A phenylalanine on one of the target's helices lies at the heart of this site, within reach of both framework and CDR3 residues of the binder. The target is a Fic family protein from Persicobacter, possibly a single domain of it, and the binder is a 114-residue nanobody.

Target sequence: MRKFTYLSKASLLEIQATSINRFGGLHGIKSPEHEGLIDSVLSHIQNDDYYPDLVSKSTFLYWSLIKNHCFQDGNKRVALASVISFWFGNGVDPDRISDFVRDQGANLTENIAGGKVEREELYQIIAKVLDEPSAMQ

Starting nanobody: DVQLQESGGGLVQAGGSLRLSCAASGSDSKFYVMGWWRQAPGKEREFVARITSSGSPYLADSVKGRFTISIDSAENTLALQMNRLKPEDTAVYYCFAFADKVYWGQGTQVTVSS

Modelled complex:
């Protein structure tokens, strides 16, 4: 039976604070409505009927954090750091994570935000990153 | 450039304890995530624990309740306290940190004898 480790809202806020401390900007979530969107994303990825594997969960998480733009500042950096943290917590090969950050990372995030990468294309990119013969959790 | 240095590995009998340390040099910038992975002979790398810059920990189910992860802010070092060690905890333990990229240490051997 596959178990997954999930990020909390507290983890996302900590990631946002780290981004602000490194790069400047305003702390926090834009509004109660945006906080509700964060709660919704974090709840939805736990539903295995709709998001049965790490690829689908990661795609929805990363996509939604970029598109929903829920934080005052650092939204793109938070989205990237959050999906990476999710992967580390779920036993993704650290060499694959390192290659992804080096080769794609911020550029992919920008392209998603700018509409140059569609959600299905993102799914395929993440599937390639996470294509492991056996993932241990 | 950041360099990670592990220490504290060794040989210990089952039921014993060890404390691993990982020192980061070359930058005093905070990391989004630091943590530990391990690799036993002939097996794939396994997640052990990670901690966020503000001290929010997360541990794998296999070590939860036995291992504690922490950051020593005075020394800017990551620590892993390993209690009630079992032979299946035998592995090379690698420190990692994530900021602009993923940094890795060279690993420290932990051997738990029956």
């Amino acid at each position: 039976m596959r178990k997954f480790t999930y990020l909390s809202k507290a983890s996302l806020l900590e990631i946002q604070a780290t981004s602000i401390n490194r790069f400047g900007g305003l702390h926090g979530i834009k509004s109660p409505e945006h906080e509700g969107l964060i709660d919704s994303v974090l709840s939805h990825i736990q539903n295995d009927d709709y998001y049965p594997d790490l690829v689908s969960k990661s795609t929805f998480l990363y996509w939604s954090l970029i598109k929903n733009h829920c934080f005052q500042d650092g939204n793109k950096r938070v989205a990237l750091a959050s999906v990476i943290s999710f992967w580390f917590g779920n036993g993704v090969d650290p060499d694959r994570i390192s290659d992804f950050v080096r080769d794609q990372g911020a550029n992919l995030t920008e392209n998603i935000a700018g509409g140059k990468v569609e959600r299905e294309e993102l799914y395929q990119i993440i599937a390639k990153v996470l294509d492991e013969p056996s993932a241990m959790q | 450039d950041v360099q990670l240095q592990e220490s504290g590995g060794g040989l210990v009998q089952a039921g014993g304890s060890l404390r691993l340390s990982c020192a980061a040099s070359g930058s005093d910038s905070k990391f989004y995530v630091m943590g530990w992975w391990r690799q036993a002979p002939g097996k794939e790398r396994e997640f052990v624990a990670r901690i966020t810059s503000s001290g929010s920990p997360y541990l794998a189910d296999s070590v939860k309740g036995r291992f504690t992860i922490s950051i020593d802010s005075a020394e800017n070092t990551l620590a892993l306290q390993m209690n009630r060690l079992k032979p299946e905890d035998t592995a090379v333990y690698y420190c990692f940190a994530f900021a602009d990229k993923v940094y890795w240490g060279q690993g420290t051997q932990v051997t738990v004898s029956s």

Residues are numbered sequentially along each chain, not by an antibody scheme. Every binding verdict here rests on computed structures, and nothing has been measured.

The phenylalanine is target F88, touched at the start by binder F47, F96 and V102. Binder Y32 lies against target I15, T18, S19, R22 and A81, while CDR2 offers hydrogen bonds to target T5, E14 and T18. The framework covers target G91, V92 and P94, and forms salt bridges from R45 to target D95 and from D61 to target K3. All edits are in the binder, and each mutant is compared with the parent sequence, the best design up to that point.

## Mutant 1: F96->V + V102->H

The model says F96->V + V102->H weakens the interface with the target. In the parent, both CDR3 residues touch target F88, and V102 also reaches S98. The mutant cannot be placed reliably. Shrinking one nonpolar partner of F88 and making another polar may leave that ring poorly covered, but the effects cannot be separated.

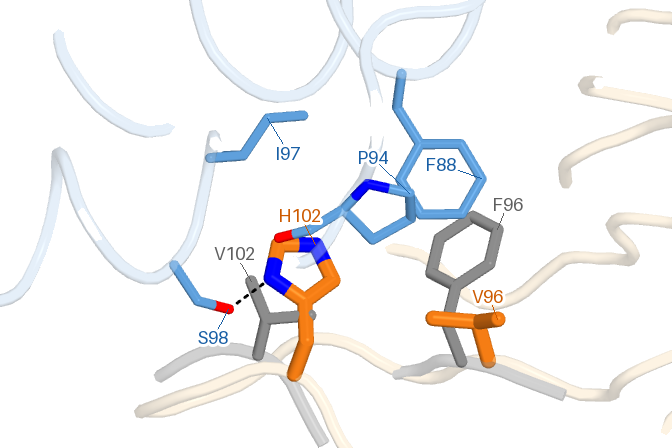
F96->V + V102->H near target F88, P94, I97 and S98, with old side chains gray, new ones orange and target residues blue. The close-ups each come from a single predicted structure, whose polar contacts are dashed; the text counts only contacts that most of the models share.

## Mutant 2: F98->Y

The F98->Y mutant is predicted to bind better than the parent sequence. This CDR3 ring keeps its contacts with target A81, I84 and V101 and now meets F88, while framework W37 gains target D93. Tyrosine preserves the aromatic surface that suits this nonpolar patch, though its hydroxyl shows no hydrogen bond to the target. F98->Y is carried forward.

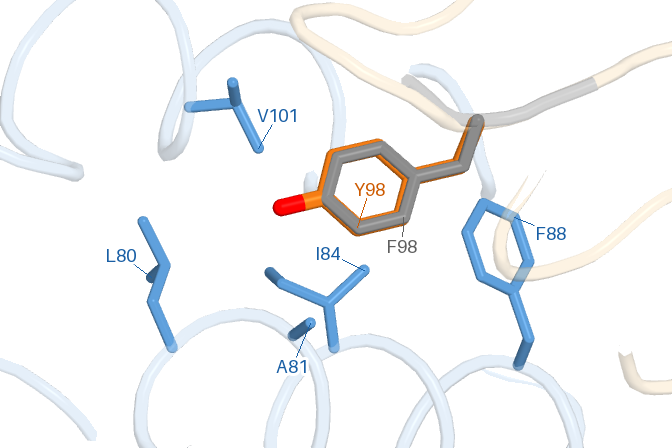
F98->Y among target A81, I84, F88 and V101.

## Mutant 3: Y58->K

With Y58->K, predicted binding appears unaffected. Y58, in CDR2, rests against target T5 and G89. Lysine keeps those contacts and hydrogen-bonds to T5, which suggests that its long chain can stand in for the ring. The parent keeps Y58.

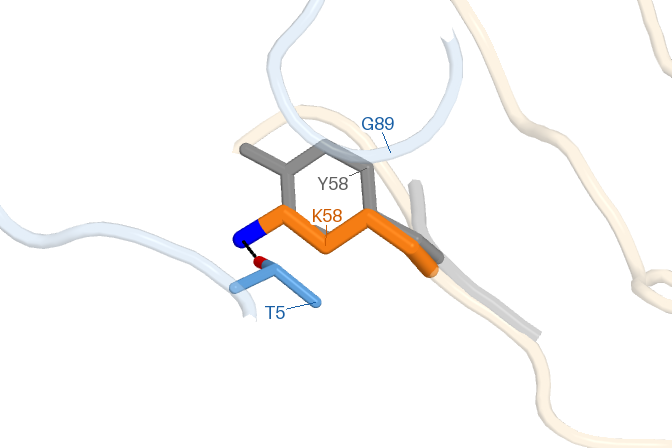
Y58->K beside target T5 and G89.

## Mutant 4: Y58->K + Y98->I

In the predictions, Y58->K + Y98->I performs far worse than the parent sequence. No dependable complex emerges, where the parent has Y58 on target T5 and G89 and Y98 on A81, I84, F88 and V101. Since Y58->K alone is neutral, Y98->I is the likely cause. Isoleucine is nonpolar, but probably too short to span this patch as a ring does.

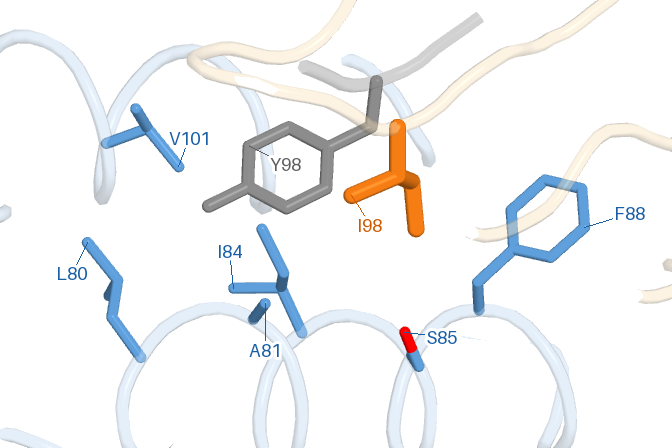
The Y98->I edit among target A81, I84, F88 and V101.

## Mutant 5: F96->H

F96->H loosens the modelled interface. Phenylalanine lies against target F88, whereas histidine gives up that contact and touches P94 instead. A smaller, more polar ring seems a poorer partner for F88, and F96 stays.

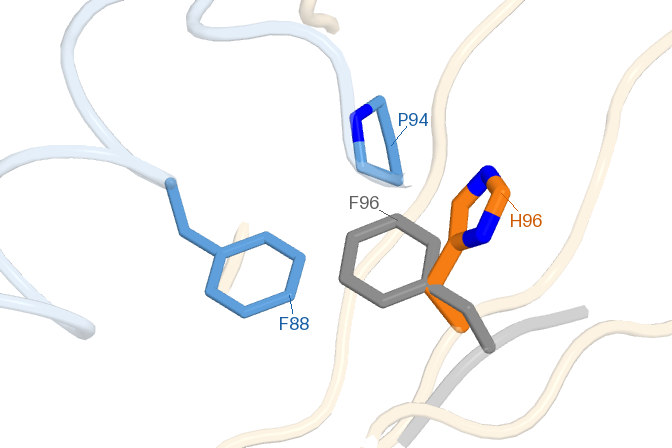
F96->H near target F88 and P94.

## Mutant 6: D100->L

Set against the parent sequence, D100->L is predicted to bind worse. The CDR3 aspartate only grazes target R22 and V101, while leucine settles against R22 and F23. The added contact does not explain the decline. One possibility is that a negative charge near R22 is worth more than extra nonpolar surface.

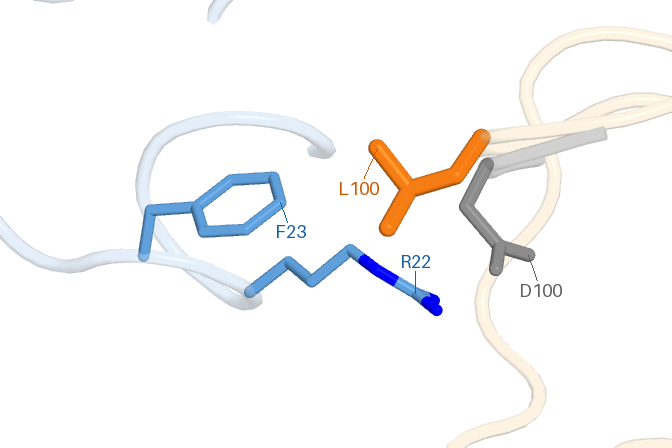
D100->L beside target R22 and F23.

## Mutant 7: S53->N

In the presence of S53->N, computed binding looks unchanged. In the current parent, this CDR2 serine just brushes target E14 and T18. The longer asparagine hydrogen-bonds to T18, but such a bond may merely replace one to water. The edit is not kept.

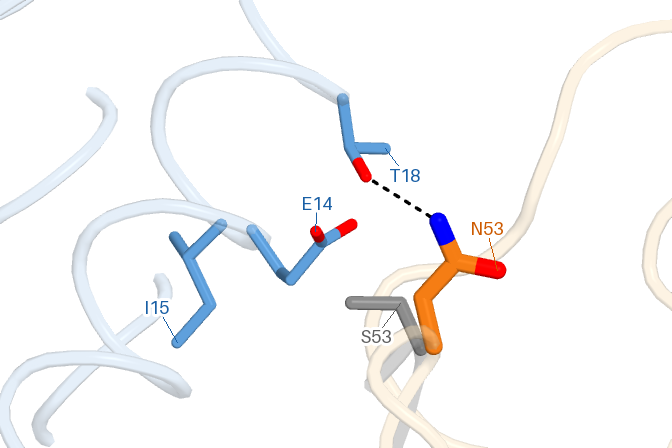
S53->N near target E14 and T18.

## Mutant 8: V33->I

The V33->I mutant is expected to perform on par with the parent sequence. Both side chains at this CDR1 position touch target S85 and F88. The extra carbon apparently fits without finding a new partner, and valine is retained.

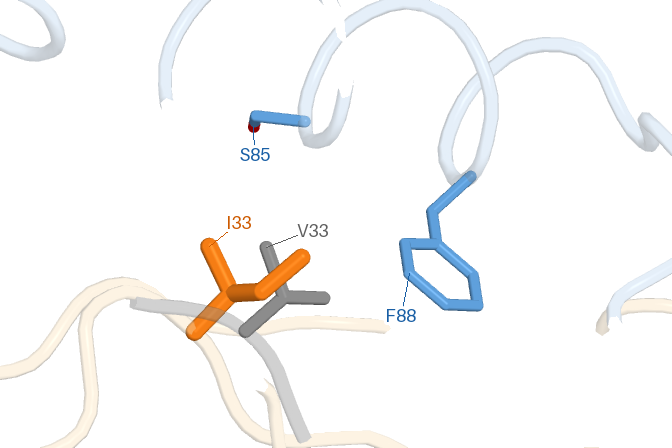
V33->I against target S85 and F88.

## Mutant 9: Y32->I + F96->M

According to the model, Y32->I + F96->M greatly weakens the interface. The parent's Y32, in CDR1, spreads across target I15, T18, S19 and A81, and F96 meets F88. With both rings replaced by aliphatic chains, the binder finds no convincing position. Nonpolar character alone seems insufficient, though neither edit can be singled out.

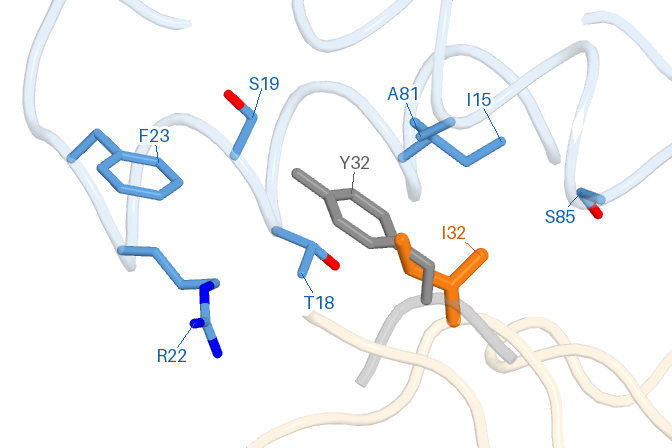
The Y32->I edit near target I15, T18, S19 and A81.

## Mutant 10: Y32->R

Predicted binding for Y32->R is far worse than for the parent sequence. This edit alone leaves the binding mode unresolved. Tyrosine presents a broad ring to target I15, T18, S19 and A81, whereas arginine brings a flexible, charged chain to that uncharged surface, with target R22 nearby. Both shape and charge plausibly count against it.

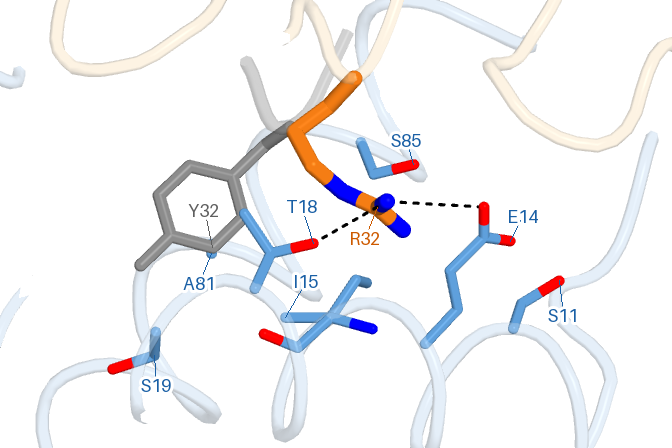
Y32->R among target I15, T18, S19 and A81.

## Mutant 11: T52->F

With T52->F, modelled binding appears enhanced. The CDR2 threonine, which hydrogen-bonds to target E14 in the starting design, has no consistent partner in the current parent. Phenylalanine reaches target L7, S11, I15 and S85, probably filling nonpolar space that threonine leaves empty. Binder Y58 regains its hydrogen bond to target T5, and V33 loses touch with S85. T52->F joins F98->Y in the parent.

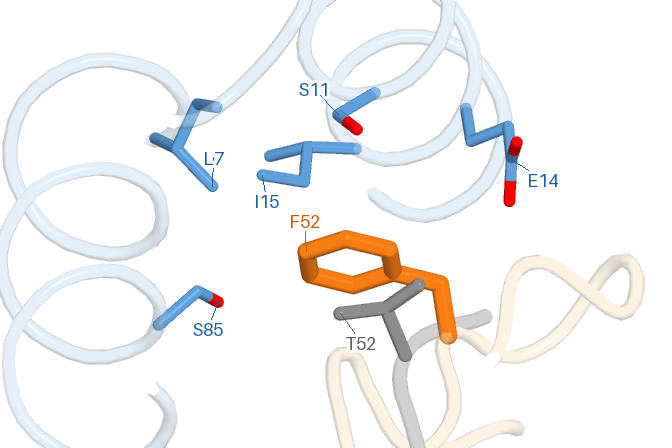
T52->F among target L7, S11, I15 and S85.

## Mutant 12: Y58->S

Y58->S is computed to perform about as well as the parent sequence. Tyrosine leans on target T5 and hydrogen-bonds to it, while serine hardly reaches it. With lysine also tolerated, this contact seems to contribute little. Y58 remains.

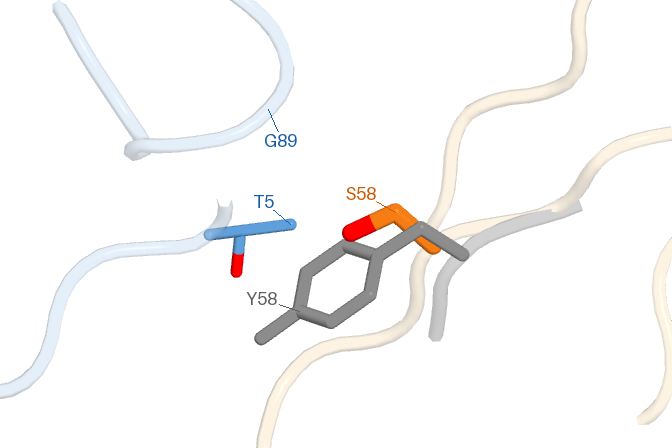
Y58->S near target T5 and G89.

## Mutant 13: Y98->F

The model says the reversion Y98->F weakens the interface. Both rings touch target A81 and I84, but phenylalanine exchanges V101 for F88. Elsewhere, binder Y32 loses target R22, and binder S56 loses its hydrogen bond to E14. Tyrosine thus leads in both comparisons, and contact with F88 cannot be the general reason. Its hydroxyl may subtly change how the binder sits.

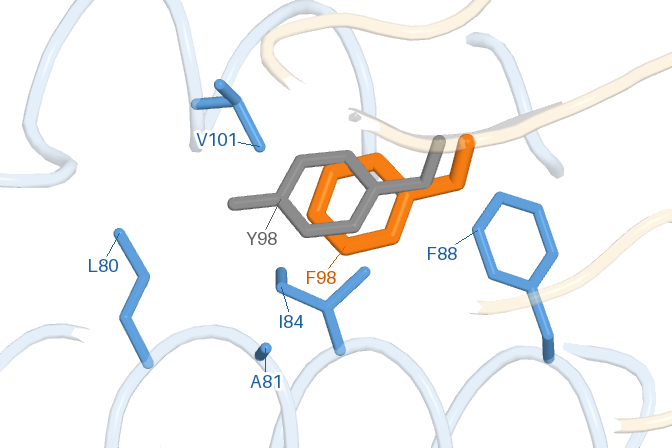
Y98->F among target A81, I84, F88 and V101.

## Mutant 14: S53->W + S56->D

S53->W + S56->D is predicted to bind worse than the parent sequence. The parent's CDR2 serines hydrogen-bond to the target, S53 to T18 and S56 to E14. Tryptophan only skims T18, and aspartate bonds to target S11 instead of E14. Binder Y32 also loses target R22, and V102 loses I97. Repulsion between aspartate and E14 is plausible, but the bulky tryptophan could equally be responsible.

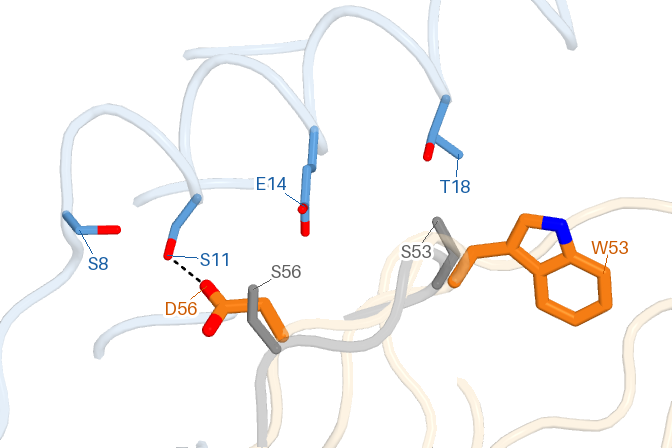
S53->W + S56->D near target S11, E14 and T18.

## Mutant 15: S53->P + S56->T

In the presence of S53->P + S56->T, predicted binding appears stronger. Proline gives up the hydrogen bond to target T18 and lies only lightly against E14 and T18, while threonine preserves the bond to E14. In CDR1, binder K30 gains contact with target N21 and R22 and a hydrogen bond to the N21 backbone. The more constrained residues may steady CDR2 in a favorable shape, though neither is tested alone. Both are carried forward.

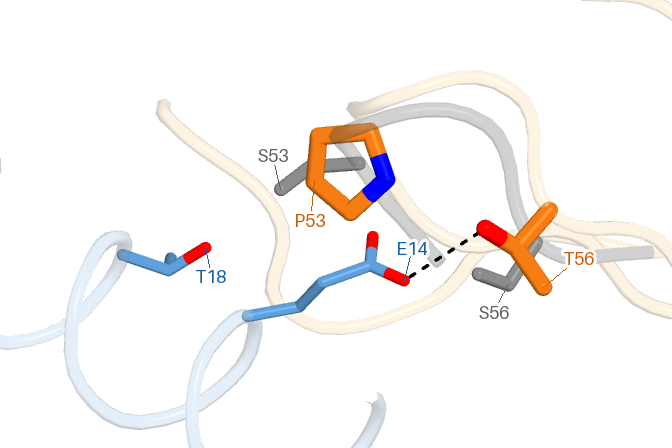
S53->P + S56->T beside target E14 and T18.

## Mutant 16: F31->P

In the model, F31->P performs worse than the parent sequence. Either residue makes only glancing contact with target T18, so the important change seems to be next door in CDR1. Binder K30 loses its contact with target N21 and its hydrogen bonds to N21 and R22, although binder S29 now touches R22. Proline probably reshapes the loop, and F31 stays.

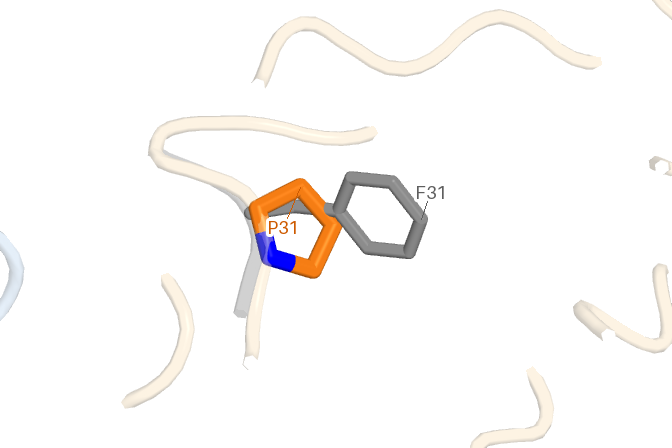
F31->P, with no target residue close enough to be drawn.

## Mutant 17: F52->H + V102->H

F52->H + V102->H sharply weakens the predicted interface. In the parent, F52 nestles among target S11, E14, I15 and S85, and V102 meets F88, I97 and S98. The mutant yields no trustworthy arrangement. Both edits put a polar ring against partly nonpolar surface, so either or both could be costly.

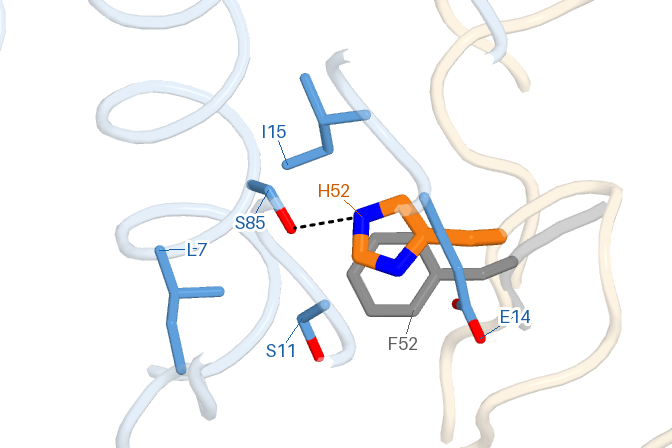
The F52->H edit among target S11, E14, I15 and S85.

## Mutant 18: Y32->R + F96->G

Compared with the parent sequence, Y32->R + F96->G is predicted to bind far worse. The edits remove the ring covering target I15, T18, S19, R22 and A81 and the ring at 96 that meets F88, and the model cannot settle on a complex. Y32->R already has this effect alone in an earlier parent, so glycine's share is unknown.

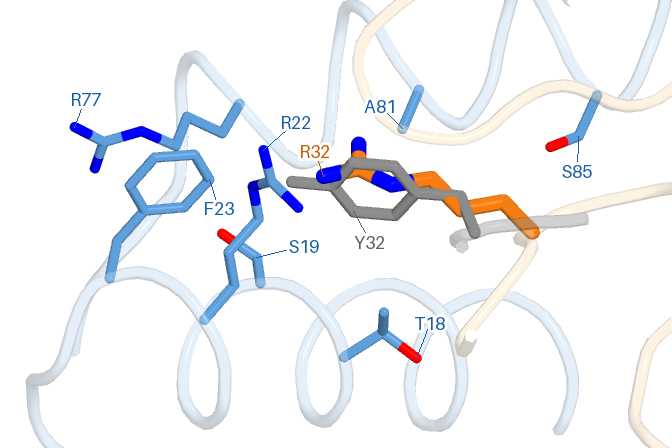
The Y32->R edit near target T18, S19, R22 and A81.

## What this target wants

The best design overall is mutant 15, which carries T52->F + S53->P + S56->T + F98->Y and is predicted to bind far better than the starting nanobody.

Final sequence: DVQLQESGGGLVQAGGSLRLSCAASGSDSKFYVMGWWRQAPGKEREFVARIFPSGTPYLADSVKGRFTISIDSAENTLALQMNRLKPEDTAVYYCFAYADKVYWGQGTQVTVSS

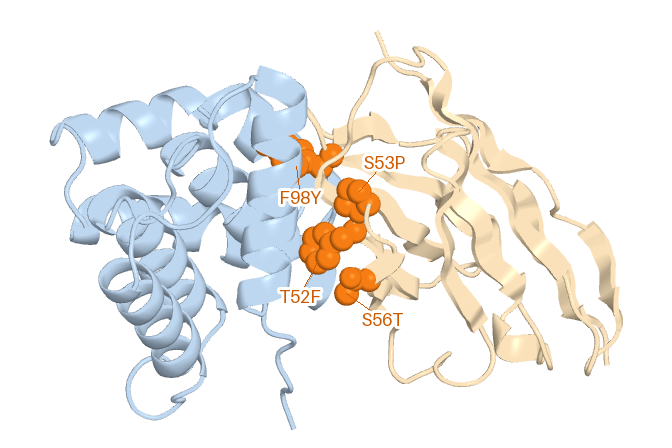
The final complex, with the target pale blue, the binder pale orange and side chains that differ from the start as orange spheres.

The predictions favor aromatic rings on the target's helices: binder Y32 across I15, T18, S19, R22 and A81, F52 near I15 and S85, F96 against F88, and Y98 over A81, I84 and V101. At 98, tyrosine is preferred to phenylalanine. Binder V33, F47 and V102 complete the nonpolar cover of target F88.

Around this core, the predictions favor binder P53 and T56 as a pair, with the hydroxyls of S54 and T56 bonding to target E14, and a CDR1 that holds K30 against target N21 and R22. Position 58 accepts tyrosine, lysine or serine, and 33 accepts valine or isoleucine. Framework W37, R45, D61 and W104 contact the target throughout the region of G91 to D95 and at K3, but no mutant tests their worth.

The predictions argue against replacing the core rings with smaller, polar or charged side chains, and against proline at 31, leucine at 100 and the S53->W + S56->D pair. Histidine at 52 or 102 is also suspect, although it is only seen in combinations.